Editing a minibinder against a VapC family toxin

The target was a type II toxin-antitoxin system VapC family toxin from the Terrabacteria group.

Target sequence: MSKWVLDASALLVLLNREPGSDKVEEALAKGASVTAVNLSEVVAKLNDAGMPEQAIRQALGALPMTVVDFDEDLAYRAGLLRQATRGAGLSLGDRACLALAQRTGVAALTADRGWTTLKVNVSVRAVR

Starting binder sequence: MREELRRRARELFRFILDFVFDGWKKIEKLAPIDPKKAKEYEEEFNARVEELIRRLKEIRRELS

All structures and binding outcomes described here were predicted by computation, and none was measured.

1. R14E+W24M+E28L vs. the starting sequence: a large predicted binding advantage to the starting sequence. The candidate could not be placed reliably on the target. Binder Arg14 had formed a salt bridge with target Glu25, which a glutamate might repel. Binder Trp24 had rested against target Pro52, Gln54 and Ala55 and hydrogen-bonded to Gln58, whereas binder Glu28 had only grazed the surface.

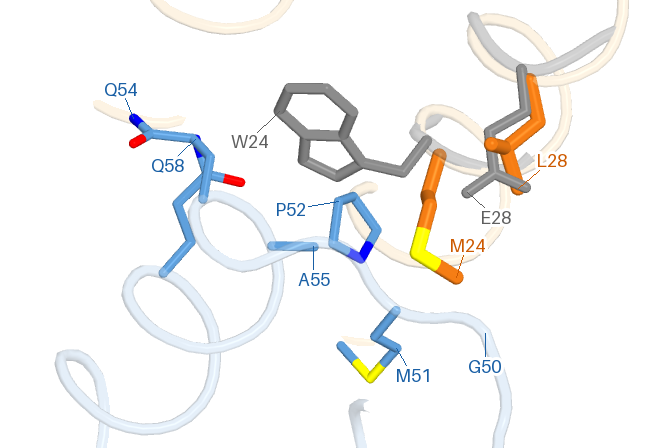
W24M and E28L laid onto the starting pose near target Gly50, Pro52, Gln54 and Gln58, with old side chains gray, new ones orange and target residues blue. Only one of the repeated predictions is pictured each time, with dashes for its possible hydrogen bonds; the text goes by what most predictions agree on, which may be fewer bonds.

2. In comparison to the parent sequence, still the starting design, the binder carrying A9I+F21I+N46D showed a loss of predicted affinity. Binder Phe21 had leaned on target Met51, which the smaller isoleucine scarcely reached. Binder Asp46 kept the hydrogen bond to target Gln58 and added one to Gln54, so an extra polar contact did not guarantee a gain. Binder position 9 made no lasting contact either way.

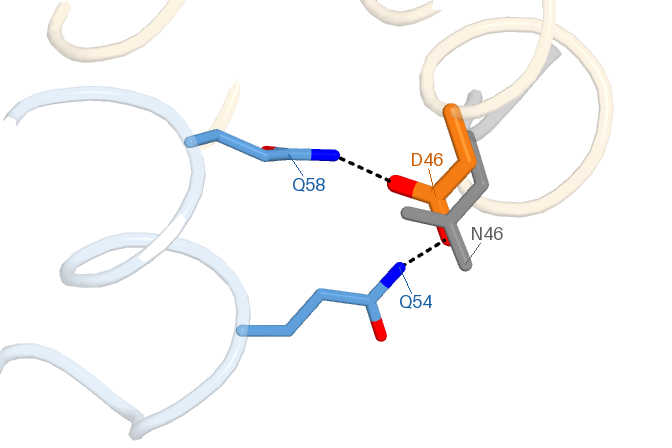
N46D beside target Gln54 and Gln58.

3. With D18Q+V49N, the binder was predicted to rank far below the parent sequence. At binder position 18, the salt bridge to target Arg17 became a neutral side chain's hydrogen bond. Binder Asn49 stayed against target Gln58, as valine had, and hydrogen-bonded to it. The lost charge pairing and the cost of removing water from an amide may have outweighed these bonds.

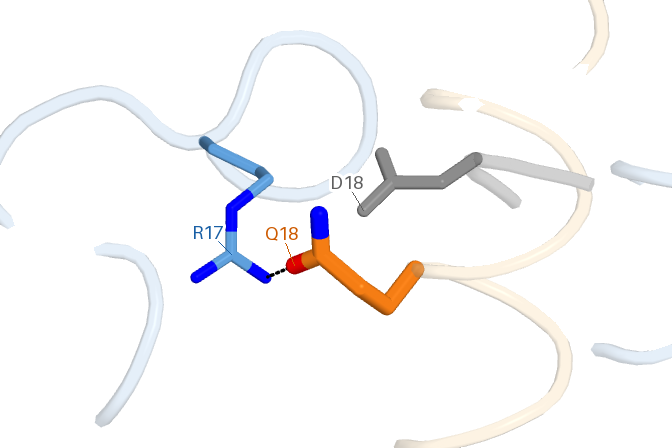
D18Q beside target Arg17.

4. Our calculations indicated that R10H+W24V+R60F strongly disfavored complex formation. No dependable pose emerged. Besides the broad Trp24 ring, the binder gave up Arg10, which had paired with target Glu25, and Arg60, which had hydrogen-bonded to the backbone of target Ala62. A phenylalanine side chain cannot donate that bond.

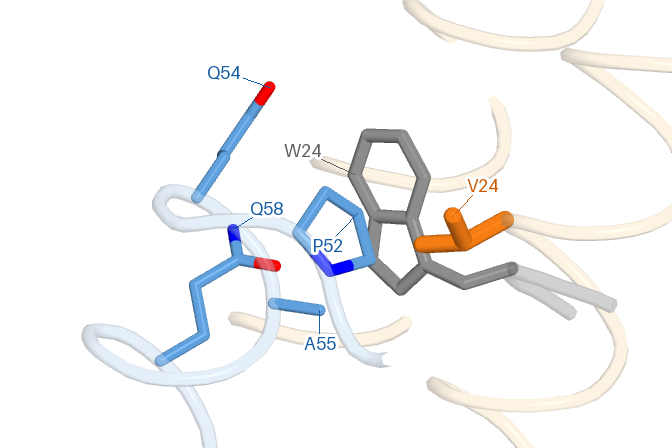
W24V near target Pro52, Gln54, Ala55 and Gln58.

5. R14N+F21A+N46L vs. the parent sequence: a tie in predicted binding, and the parent was retained. Binder position 14 traded its salt bridge with target Glu25 for contact with target Arg17. Binder Ala21 still met target Met51, while binder Leu46 could not hydrogen-bond to target Gln58. The three original side chains thus seemed replaceable, at least together.

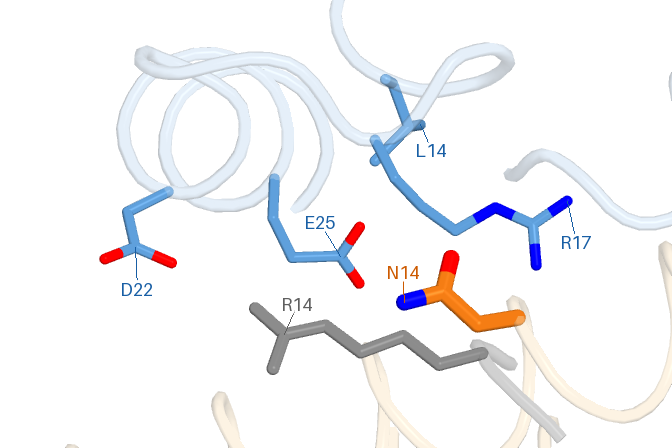
R14N among target Leu14, Arg17, Asp22 and Glu25.

6. Compared with the parent sequence, the candidate carrying F13M+V20Q showed a large loss of computed affinity. The binder shifted on the target. Its Met13 kept phenylalanine's contacts with target Ala62 and Leu63 but exchanged Leu14 for Pro64. Binder Val20 had fitted against target Ala55 and Gln58, whereas glutamine met Ala59, perhaps being too long for the original spot.

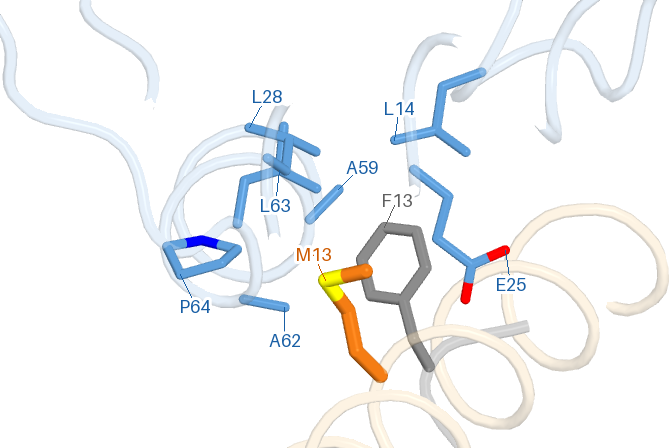
F13M near target Leu14, Ala62, Leu63 and Pro64.

7. With F21L+L56V, the binder was expected to rank alongside the parent sequence, and neither edit was kept. Binder position 21 moved from target Met51 to Arg17, and binder position 56 only brushed target Ala62 before and after. Binder Phe13 also changed partners, suggesting some latitude in how this face settled.

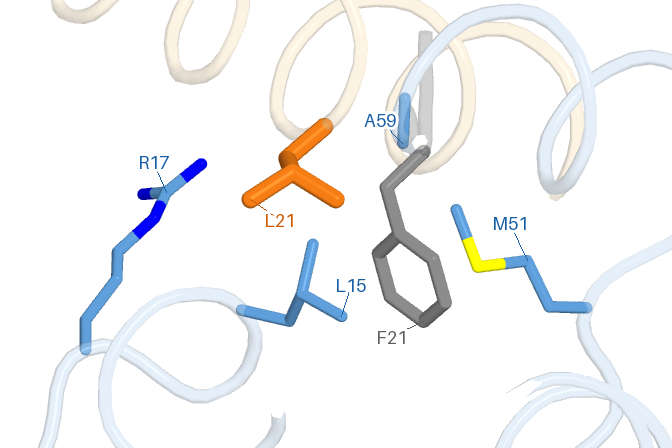
F21L among target Leu15, Arg17, Met51 and Ala59.

8. The calculations indicated that L17A+D18N+F21L strongly disfavored binding. The candidate had no trustworthy pose. Alanine removed most of binder Leu17, which had lain against target Leu15 and Ala59, and asparagine removed the charge facing target Arg17. Since F21L had been tolerated in candidate 7, these two edits were the likelier causes.

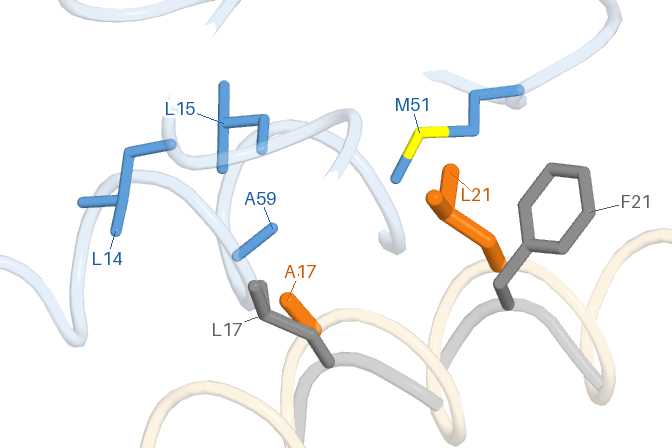
F21L and L17A near target Leu14, Leu15, Met51 and Ala59.

9. E28A+N46P vs. the parent sequence: predicted binding advantage to the parent. Binder position 28 lost only faint contacts with target Gly50 and Pro52. Binder Pro46 touched target Gln54 and made a backbone hydrogen bond to Gln58. Proline lacks the amide hydrogen that a helix relies on, however, and may have strained the binder's second helix.

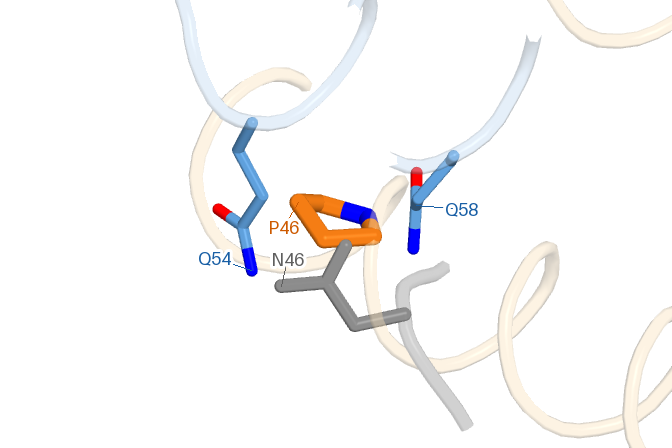
N46P beside target Gln54 and Gln58.

10. Relative to the parent sequence, the binder carrying L17M+D18K+I53L showed a loss of modelled affinity. Binder Met17 held target Ala59 but no longer Leu15. Binder Lys18 lost the salt bridge to target Arg17, as expected for two positive charges. Binder Leu53 preserved isoleucine's contact with target Ala62, making it a less obvious cause.

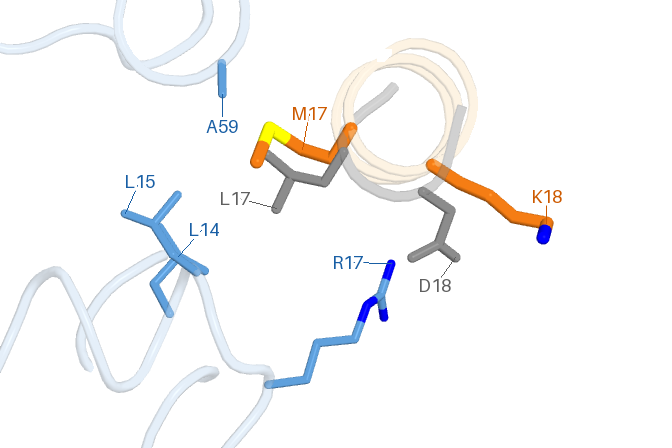
L17M and D18K near target Leu14, Leu15, Arg17 and Ala59.

11. With V20F+E28R+R60E, the binder ranked far below the parent sequence in the predictions. Its placement was too uncertain to assign contacts. A ring at binder position 20 may have crowded target Ala55 and Gln58, and glutamate at binder position 60 could not replace arginine as a donor to the target backbone.

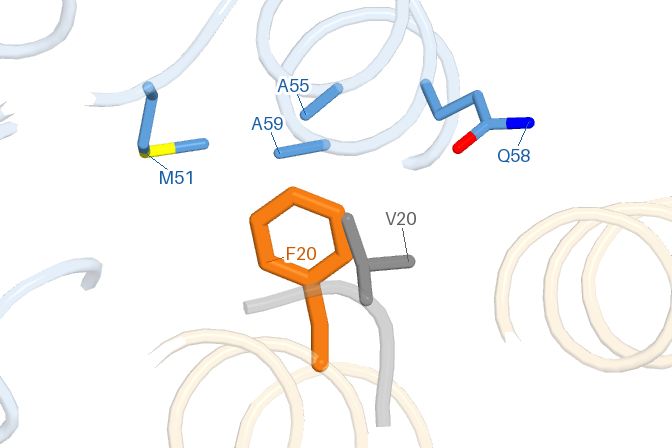
V20F among target Met51, Ala55, Gln58 and Ala59.

12. Our calculations indicated that W24E+I53T+R60L weighed heavily against complex formation. No reliable pose was found. The edits put a charge where the binder's indole had covered target Pro52 and Ala55, shrank the side chain facing target Ala62, and removed the donor to that residue's backbone. Any of these could have contributed.

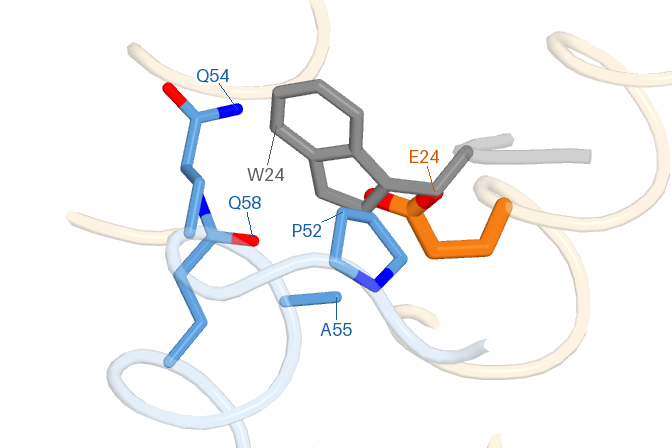
W24E near target Pro52, Gln54, Ala55 and Gln58.

13. F45H+I53H vs. the parent sequence: predicted binding advantage to the candidate, which became the new parent. Binder Ile53 had simply rested on target Ala62. Histidine, both flat and polar, lay against target Gln58 and Gly61 and hydrogen-bonded to the Gln58 backbone. Meanwhile, binder Trp24 moved its hydrogen bond from target Gln58 to the Gly50 backbone. Binder position 45 remained peripheral, so His53 was the more plausible contributor, although neither edit was tried alone.

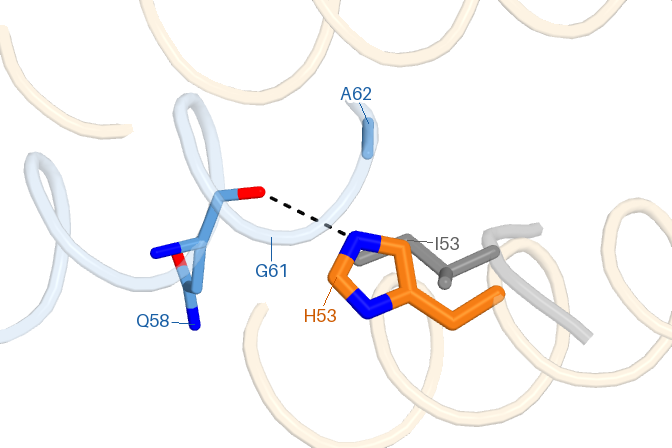
I53H beside target Gln58, Gly61 and Ala62.

14. In comparison to the new parent sequence, the binder carrying V20S+H45I showed essentially no change in predicted affinity and was set aside. Binder Ser20 kept valine's contact with target Ala55 and hydrogen-bonded to Gln58, suggesting that a small polar residue could fit here. Binder Ile45, like histidine, only skimmed target Gln58.

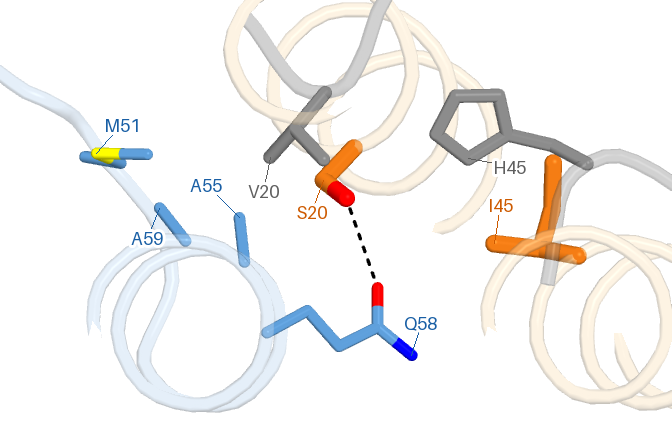
V20S and H45I near target Met51, Ala55, Gln58 and Ala59.

15. With R6E+F13M+S64D, the binder was predicted to rank above the parent sequence, and all three edits were carried forward. Binder Met13 kept contact with target Glu25, Ala62 and Leu63 but released Leu14. Binder Leu17 now reached target Leu14 and Leu63, and binder Ile16 met target Ala62, perhaps because flexible methionine left them room. Binder positions 6 and 64 made no stable contacts before or after, though their added negative charge could have mattered. F13M had also appeared in candidate 6, so its value may have depended on the surrounding sequence.

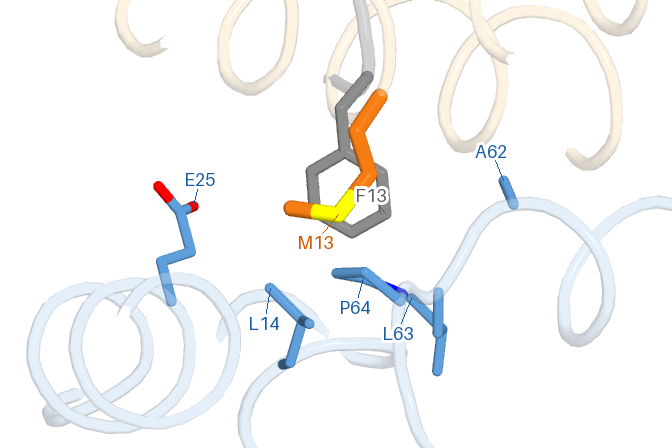
F13M among target Leu14, Glu25, Ala62, Leu63 and Pro64.

16. The calculations indicated that L17V+H45S+R60K disfavored complex formation relative to the updated parent sequence. Binder Leu17 had spanned target Leu14, Leu15, Ala59 and Leu63, but the shorter valine reached only Leu15. Binder Lys60 stayed on target Pro64 without arginine's hydrogen bond to the Ala62 backbone. Both losses probably mattered more than binder position 45 falling out of contact.

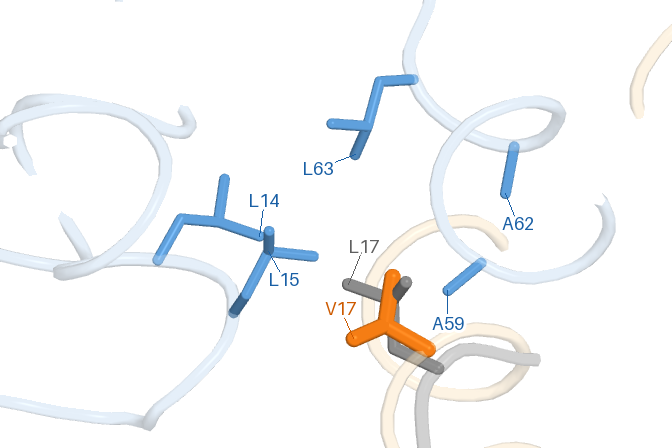
L17V among target Leu14, Leu15, Ala59, Ala62 and Leu63.

17. L17A+V20I+V49I vs. the parent sequence: a large predicted binding advantage to the parent. The model could not settle on a pose. Alanine at binder position 17 presumably left the target's leucine-rich patch underfilled, while the two isoleucines added bulk where valines had fitted against target Gln58.

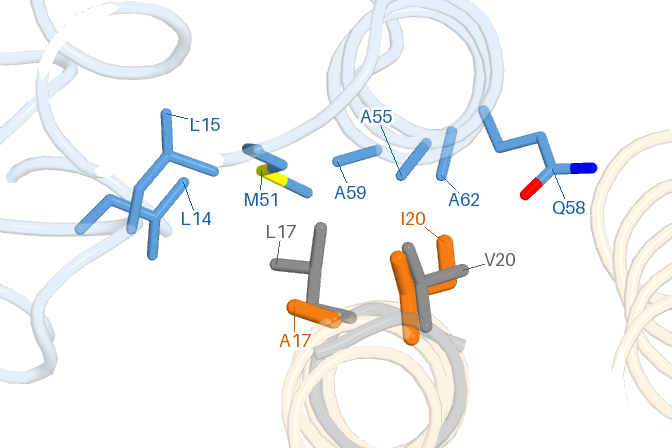
V20I and L17A near target Leu14, Leu15, Ala55, Gln58 and Ala59.

The best design overall was candidate 15, which carried R6E+F13M+F45H+I53H+S64D. It was predicted to bind far better than the starting sequence, with a confidently modelled interface.

Final sequence: MREELERRARELMRFILDFVFDGWKKIEKLAPIDPKKAKEYEEEHNARVEELHRRLKEIRRELD

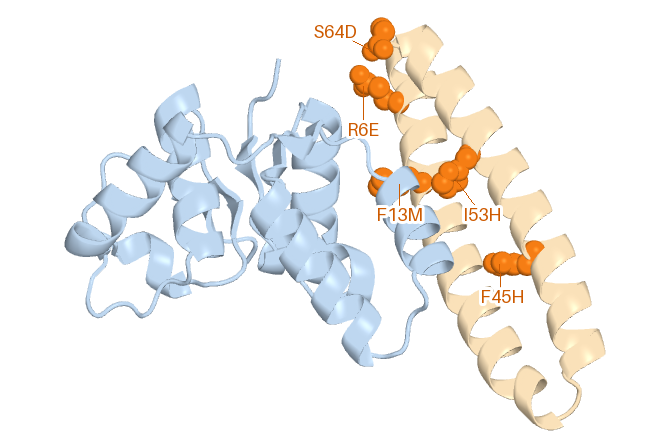
The whole final complex, with the target pale blue, the binder pale orange and side chains that differ from the start as orange spheres.

On the binder's first helix, the predictions favored a hydrophobic face with charged edges. Leucine at position 17 covered target Leu14, Leu15, Ala59 and Leu63, supported by the binder's Met13 and Ile16. A small residue at 20, valine or serine, suited target Ala55 and Gln58. Tryptophan at 24 covered target Ala49 through Pro52 and bonded to the backbone there. Aspartate at 18 complemented target Arg17, and arginines at 10 and 14 faced target Glu25.

On the second helix, the predictions favored valine at 49 against target Gln58, together with side chains able to hydrogen-bond to the target backbone: histidine at 53 for Gln58 and arginine at 60 for Ala62. Binder positions 14, 21, 45, 46 and 56 tolerated some changes. Although edits were always tried in combination, the predictions argued against replacing the binder's Leu17, Asp18, Trp24, Val49 or Arg60, enlarging position 20, or putting proline at helical position 46.